The target is the UPF0342 protein AKG39_02300 from Bacillota.

Target sequence: MNVYDEANNLAKALKESSEYKNFLEAKVKLEKDAEKYEMAKDYMRKQMEVQSMQMMGQELTEEQISSYNTLANTIMGIPEIAEFFQTQMYFSVIFQDITDIIAKAVDLDMGLFDENGEVCGS

Starting minibinder: GEEELQEALMEILEKKLFEHMFLFSQKSIHAKVIENNPEYKKDPKQQKILKKIEKRMKKIRKTIQNLIKINEEAKKEGKIPIESIFYLLFVQ

Predicted complex (target, then binder):
Amino acid sequence: MNVYDEANNLAKALKESSEYKNFLEAKVKLEKDAEKYEMAKDYMRKQMEVQSMQMMGQELTEEQISSYNTLANTIMGIPEIAEFFQTQMYFSVIFQDITDIIAKAVDLDMGLFDENGEVCGS
Amino acid sequence: GEEELQEALMEILEKKLFEHMFLFSQKSIHAKVIENNPEYKKDPKQQKILKKIEKRMKKIRKTIQNLIKINEEAKKEGKIPIESIFYLLFVQ
Repeated sequence: MNVYDEANNLAKALKESSEYKNFLEAKVKLEKDAEKYEMAKDYMRKQMEVQSMQMMGQELTEEQISSYNTLANTIMGIPEIAEFFQTQMYFSVIFQDITDIIAKAVDLDMGLFDENGEVCGS
Repeated sequence: GEEELQEALMEILEKKLFEHMFLFSQKSIHAKVIENNPEYKKDPKQQKILKKIEKRMKKIRKTIQNLIKINEEAKKEGKIPIESIFYLLFVQ
């Protein structure tokens, strides 16, 4: 048994999954309209920016809040964009599921943390 | 040496913070999709996926708390526990 051969088989299974196919189909459909595709990417960048600001303790101005809500309502009413984000989310979770399966199977927890995730020995 | 281990610890912390921010953004984007397209609430995968994202975010917050504790103890004692770093690299 070769670990790299099995990793390649996993990659093949992932590419054949309905989650990947749905995401790819939604992405291809969205990319046909460059304006919509750029709107979706711009919204993703803006969402990340807003989250970064909030993590640093910054408050959004009324103008920023109004602009963000207007953009969000306009974009999420576009079916291709809504479908793209939905399928992207479904597909992205698979990677976490795979990582969790591998970590549990090989027992990567070397007894460093307790059941609550706290450092042992305290 | 010790300076290189400190830099590795900070890199891990930064990656975990970015991952949490990314997942929170996905959750926020998803909420807006549902708000504007309520037919997606009928998809039975919806709640399952949201719960997985929330569970992952909770796990990442615990990892971040542990990284902060490790960094605080390293500053105080002048040691970085390599075993803790290996665990966090693989388990997240």

All structures and binding outcomes here are computed predictions, not measurements.

What does D43H+I53V do to the starting design? The binder's Asp43, in a loop, hydrogen-bonds to the target's Tyr90, while Ile53 in helix 3 rests against the target's Met89.

Result: predicted binding is essentially unchanged, and the starting design remains the current lead. His43 trades the hydrogen bond for packing against Tyr90, and Val53 still reaches Met89, which may explain the tolerance.

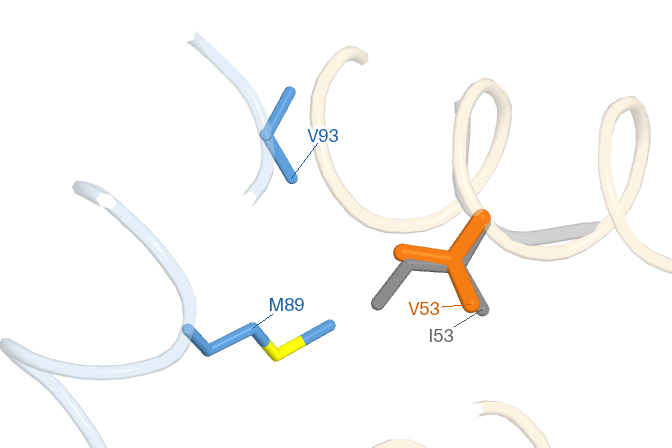
I53V beside the target's Met89 and Val93, with the old side chain in gray, the new one in orange and target residues in blue. These views use one predicted model apiece and draw its polar contacts as dashes; the text follows the consensus of the predictions, so the two can differ.

How does M21I+R61L fare? Met21 in binder helix 1 lies against the target's Gln51, Ser52 and Met55. Arg61 in helix 3 has no lasting target contact.

Result: predicted binding is improved, and this mutant becomes the current lead. Ile21 exchanges Gln51 for the target's Met48, and the binder's His20 and Ile29 pick up the target's Met55 and Met44. A branched hydrocarbon plausibly suits this methionine-rich surface, although Leu61, still without a steady contact, could contribute indirectly.

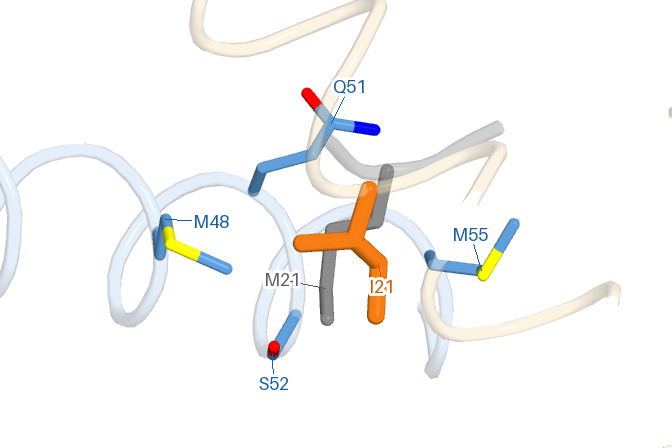
M21I with the target's Met48, Gln51, Ser52 and Met55.

What happens with Y40L+F86W? Tyr40 in binder helix 2 leans on the target's Gln86, and Phe86 in helix 4 meets the target's Met110.

Result: a large predicted loss, with no reliable placement of the binder. Leucine may fit poorly against Gln86, or tryptophan may be too bulky for its site. The current lead stays.

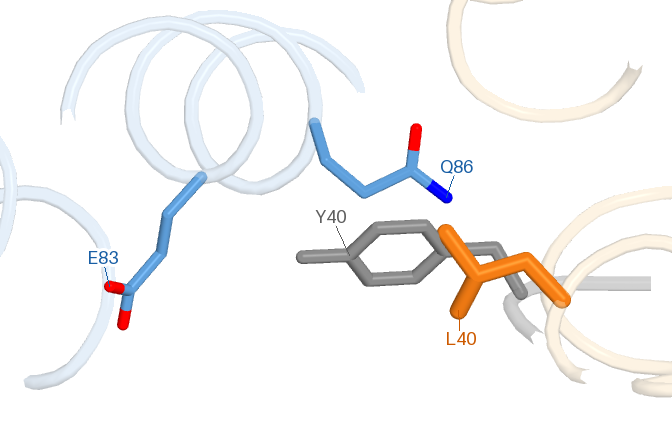
Y40L laid onto the earlier design's pose, near the target's Glu83 and Gln86.

And Y40L+V91G? The same replacement of the tyrosine facing the target's Gln86 now comes with a change at the binder's Val91, a loop residue with no steady target contact.

Result: this pair is expected to reduce affinity sharply, and the binding geometry is uncertain. Suspicion falls on Leu40, shared by both mutants, but it is never tested alone, and glycine could loosen the binder's tail. Neither change is kept.

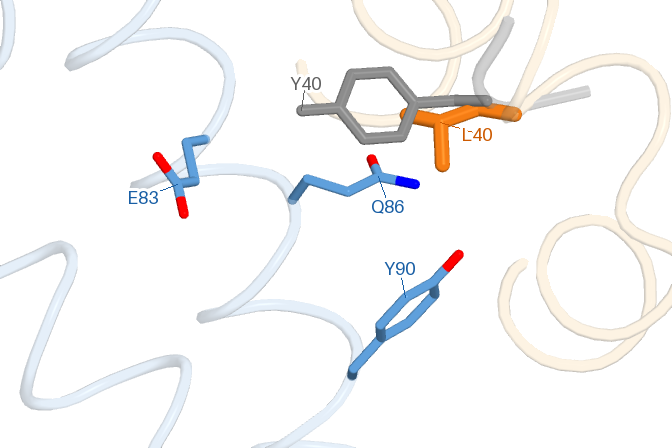
Y40L superimposed on the earlier design's pose, with the target's Glu83, Gln86 and Tyr90.

What follows from I49E+L88Y? Ile49 in binder helix 3 nestles against the target's Met89, Tyr90 and Val93, whereas Leu88 in helix 4 only grazes the target's Phe113.

Result: the mutant is predicted to destabilize the complex severely, leaving no trustworthy arrangement, and is dropped. Burying a charged glutamate against three hydrophobic side chains is a likely cost, though the larger Tyr88 may add to it.

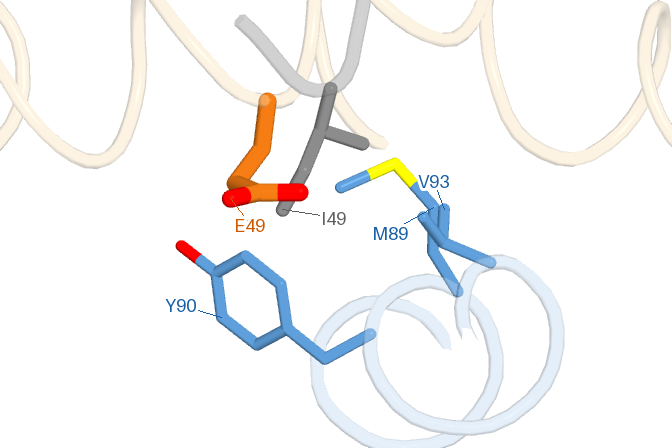
I49E facing the target's Met89, Tyr90 and Val93.

What comes of K32N+Y40F+S84A+F86A? The binder's Lys32, Tyr40 and Phe86 contact the target's Ala72, Gln86 and Met110, respectively, and Ser84 brushes the target's Leu112.

Result: predicted binding is reduced, so the current lead holds. Asn32 gains a hydrogen bond to the target's Tyr43 and touches its Met76, but Phe40 only skims the surface, Ala84 loses contact and Ala86 shifts to Leu112. The binder's Ile49 also loses the target's Val93. Thinner packing may outweigh the new hydrogen bond.

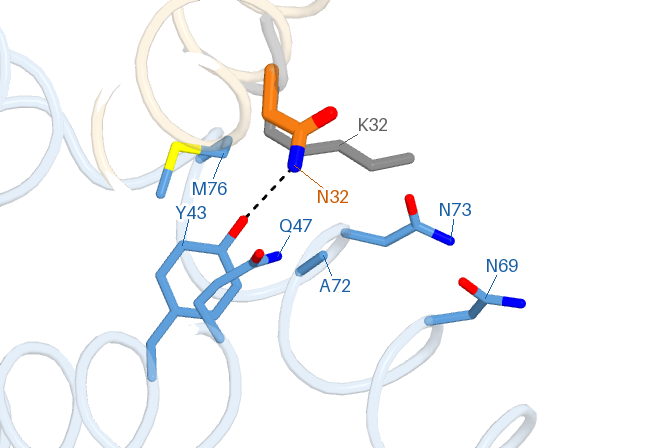
K32N among the target's Tyr43, Gln47, Asn69, Ala72, Asn73 and Met76.

How does binder helix 1 respond to Q26S+N36S? Gln26 hydrogen-bonds to the target's Ser92. Asn36 does the same with the target's Asn73 and also touches its Met76.

Result: predicted binding is greatly reduced, no dependable complex emerges, and the pair is discarded. Serine is polar too, but may be too short to reach these partners.

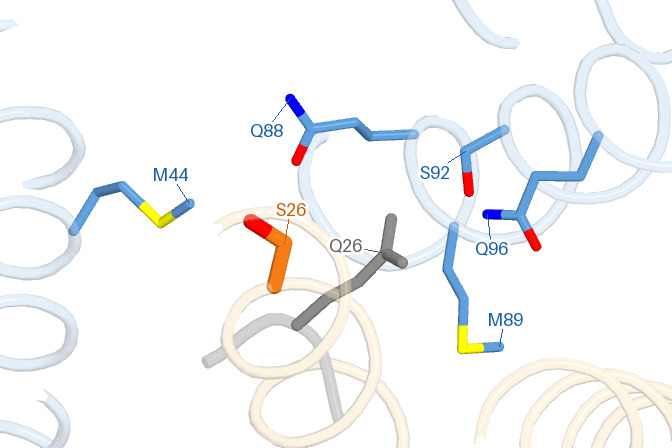
Q26S placed on the earlier design's pose, with the target's Met44, Gln88, Met89, Ser92 and Gln96.

What is the effect of I21F+S28W+N66H+Y87M? In binder helix 1, Ile21 meets the target's Met48, Ser52 and Met55, and Ser28 hydrogen-bonds to its Gln47. Asn66 in helix 3 touches the target's Phe113 and Val119 and bonds to the backbone of its Gly117. Tyr87 in helix 4 covers the target's Leu108, Asp109, Leu112 and Phe113.

Result: a steep predicted loss, with the binder's position unresolved. Two new aromatic side chains could crowd helix 1, but four contact sites change at once and none can be singled out. The current lead is retained.

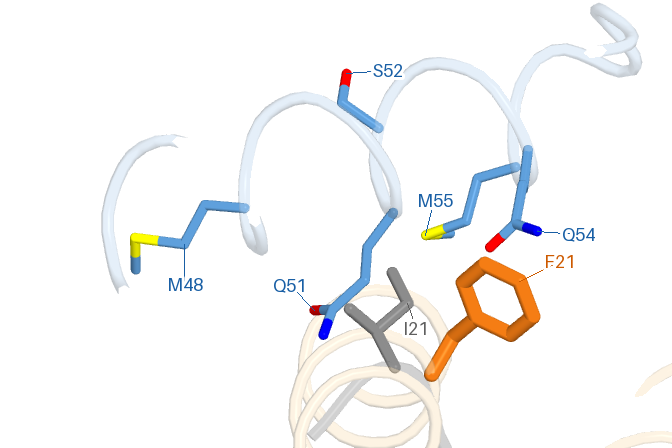
I21F alongside the target's Met48, Gln51, Ser52, Gln54 and Met55.

What does F24D do on its own? Phe24 in binder helix 1 sits against the target's Gln51.

Result: this change is expected to enhance affinity, and it is carried forward. Asp24 still touches Gln51, and the binder's Ser28 gains a hydrogen bond to that glutamine, while Asn66 and Tyr87 lose contacts with the target's Val119 and Asp109. A side chain with a polar group may suit the glutamine's amide better than a purely hydrophobic ring.

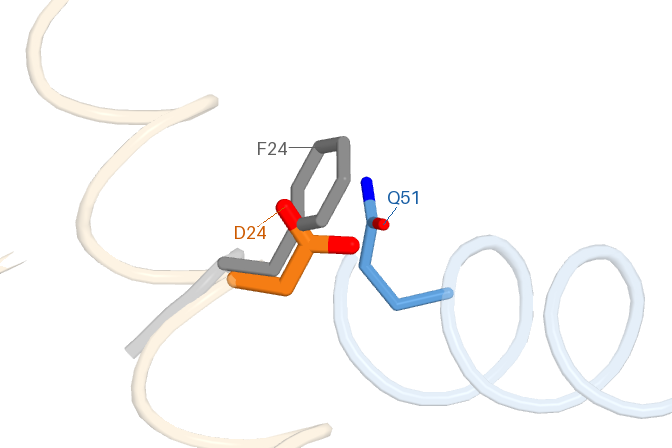
F24D next to the target's Gln51.

Where does F18Y+D24Y+V33L+Q46D take the design? In binder helix 1, Phe18 touches the target's Met48, Asp24 its Gln51, and Val33 its Met76, Ala82 and Gln86. Gln46 in helix 3 hydrogen-bonds to the target's Gln86 and Tyr90.

Result: a predicted gain, making this mutant the current lead. The binder shifts on the target. Tyr18 keeps Met48, Tyr24 spans Gln51 and Met55, Leu33 trades Ala82 for the target's Phe85, and Asp46 retains the bond to Tyr90. The binder's Lys27 and His30 now hydrogen-bond to the target's Ser92 and Gln88, while Leu17 and His20 let go of Met55. Tyrosine may offer both polarity and packing at position 24, but the credit belongs to the set.

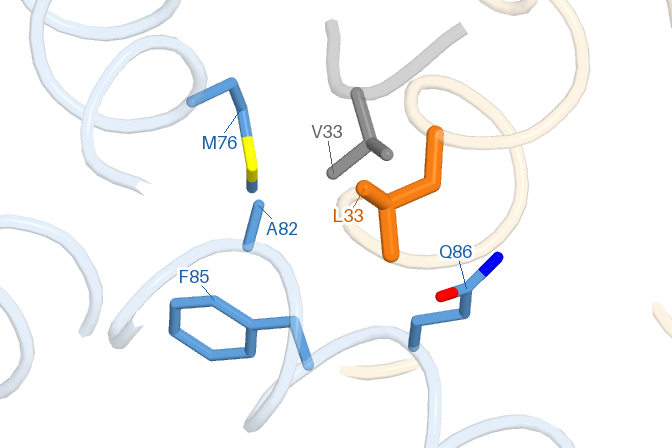
V33L with the target's Met76, Ala82, Phe85 and Gln86.

How about K27G+L61Q+N71R+Y87F? The binder's Lys27 hydrogen-bonds to the target's Ser92, Leu61 now touches the target's Met55, and Tyr87 lies against its Phe113. Asn71 in helix 3 has no steady partner.

Result: predicted binding is about the same, and the changes are not adopted. Gly27 and Gln61 lose their target contacts, Arg71 brushes the target's Met56, and Phe87 stays with Phe113, suggesting that the hydroxyl is dispensable. New contacts, including a salt bridge from the binder's Arg56 to the target's Asp100, may offset the losses.

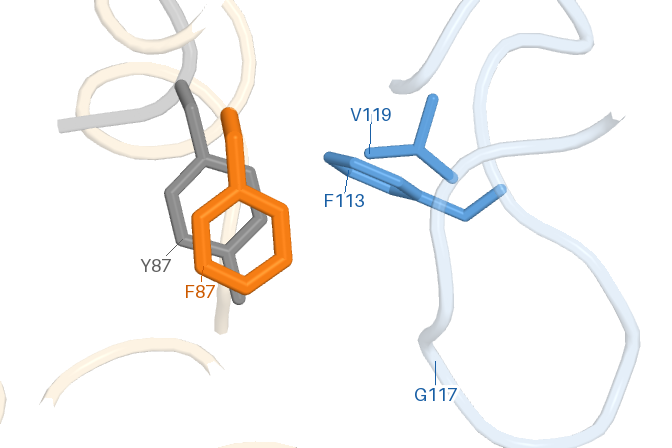
Y87F near the target's Phe113, Gly117 and Val119.

What does S25D+K32P bring to binder helix 1? Ser25 is tucked against the target's Gln47 and Met48, while Lys32 lightly touches the target's Tyr43, Tyr68, Asn69 and Ala72.

Result: the pair is predicted to destabilize the complex greatly, with no credible binding geometry, and is set aside. Aspartate may bury a charge beside Met48, and proline, which lacks a backbone NH, could disrupt the helix. Either might be enough.

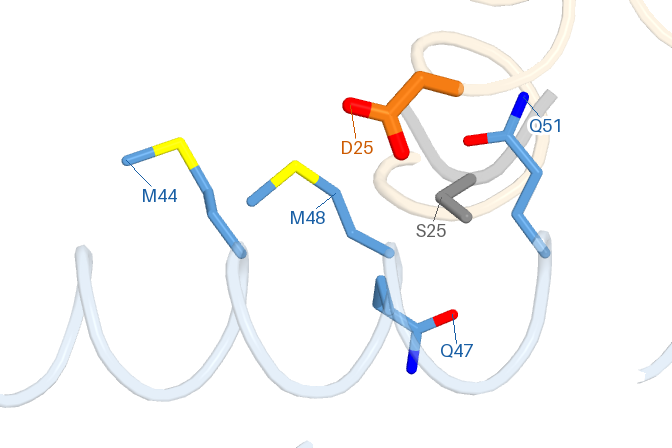
S25D beside the target's Met44, Gln47, Met48 and Gln51.

What happens with S28L+Y40M? In the current lead, Ser28 makes only glancing contact with the target's Gln47 and Gln51, and Tyr40 no longer has a steady target contact.

Result: predicted binding is improved, and both changes enter the current lead. Leu28 settles against the two glutamines, and Met40 reaches the target's Gln86. Each seems to fill a loosely packed spot, since glutamine offers a hydrocarbon stem as well as a polar tip. Their separate contributions are unknown.

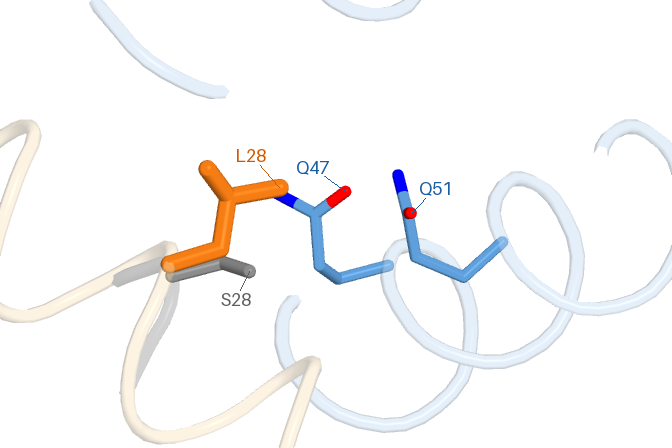
S28L against the target's Gln47 and Gln51.

How does L23K+F86A turn out? Leu23 in binder helix 1 has no lasting target contact, and Phe86 in helix 4 now rests on the target's Leu112.

Result: a large predicted loss, without a reliable model of the complex, so the current lead stands. Alanine removes most of the surface facing Leu112, and it also appeared in an earlier mutant with reduced predicted binding. Lys23 might separately disturb the binder's fold.

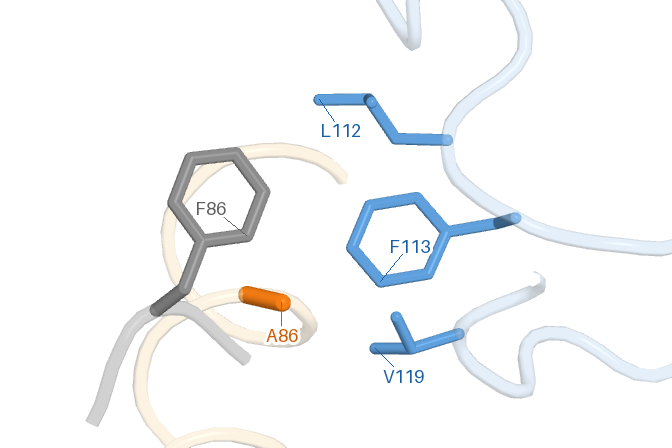
F86A overlaid on the earlier design's pose, with the target's Leu112, Phe113 and Val119.

What does I64V do alone? Ile64 in binder helix 3 contacts the target's Met55.

Result: this change is expected to reduce affinity drastically and is rejected, with the binder's placement left in doubt. Valine is just one carbon smaller, so a single contact hardly explains the size of the effect. Ile64 may also help hold the binder's helices together.

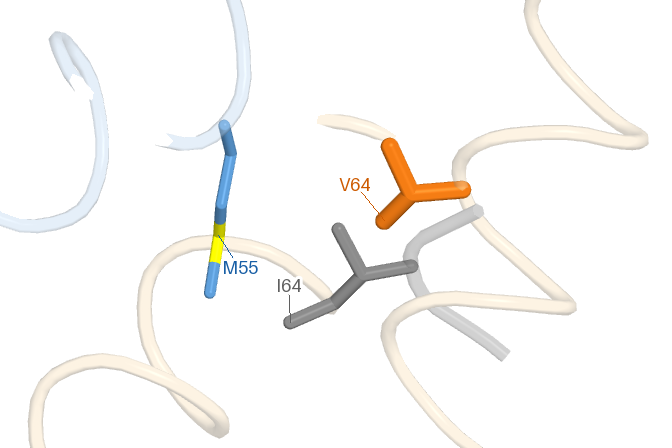
I64V laid onto the earlier design's pose, beside the target's Met55.

What is the effect of K62Y+F86Y? Lys62 in binder helix 3 touches the target's Asn116, and Phe86 lies against its Leu112, both in a target loop.

Result: predicted binding is effectively unchanged, and the current lead remains. Tyr62 reaches the target's Phe113 and Val119 while the binder's Tyr87 loses both, and Tyr86 has no steady target contact. The binder's Lys55 and Lys58 pick up the target's Asn116. Contacts appear to be redistributed with no net benefit.

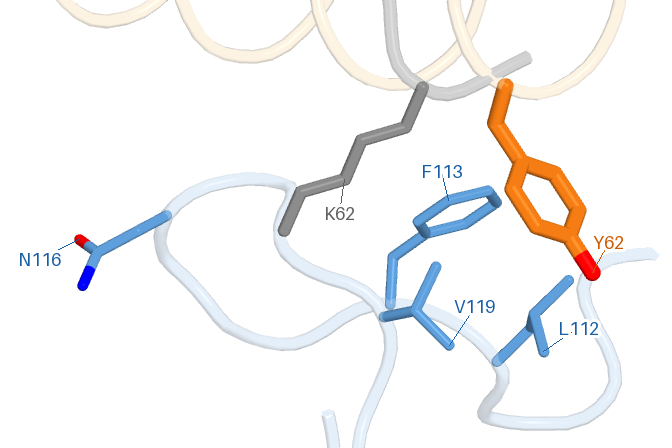
K62Y with the target's Leu112, Phe113, Asn116 and Val119.

The best design overall is the S28L+Y40M mutant, whose predicted binding is greatly improved over the start, with a confidently modelled interface. Its full set of changes is F18Y+M21I+F24Y+S28L+V33L+Y40M+Q46D+R61L.

Final sequence: GEEELQEALMEILEKKLYEHIFLYSQKLIHAKLIENNPEMKKDPKDQKILKKIEKRMKKILKTIQNLIKINEEAKKEGKIPIESIFYLLFVQ

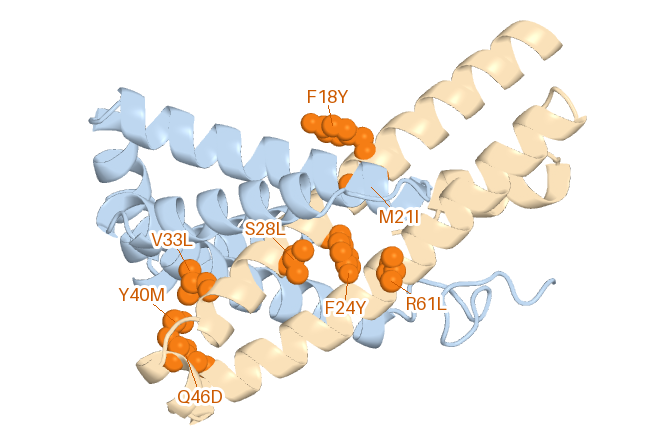
The whole final complex, with the target in pale blue, the binder in pale orange and side chains that differ from the start as orange spheres.

The predictions favor a binder that covers this target's methionines with well-fitted hydrophobic side chains. Binder helix 1 carries much of the interface: Tyr18, Ile21, Phe22 and Tyr24 cover the target's Met44, Met48 and Met55, while Ile29 and Leu33 meet its Phe85. From helix 3, Ile64 and Ile68 also reach Met55, and Ile49 and Ile53 cover the target's Met89. Against the target's glutamines, the favored binder residues are Tyr24, Leu28 and Met40, with aspartate at 24 also preferred to phenylalanine.

Polar links join the binder's His30, Asp46 and Lys52 to the target's Gln88, Tyr90 and Asp97. Near the target's Leu112 and Phe113, either phenylalanine or tyrosine appears acceptable at binder positions 86 and 87.

The clearest thing to avoid is shortening Ile64 to valine. Combined changes also caution, less directly, against acidic residues at binder positions 25 and 49, proline within helix 1, aromatic bulk at 21 and 28, serines at 26 and 36, leucine at 40, and alanine or tryptophan at 86.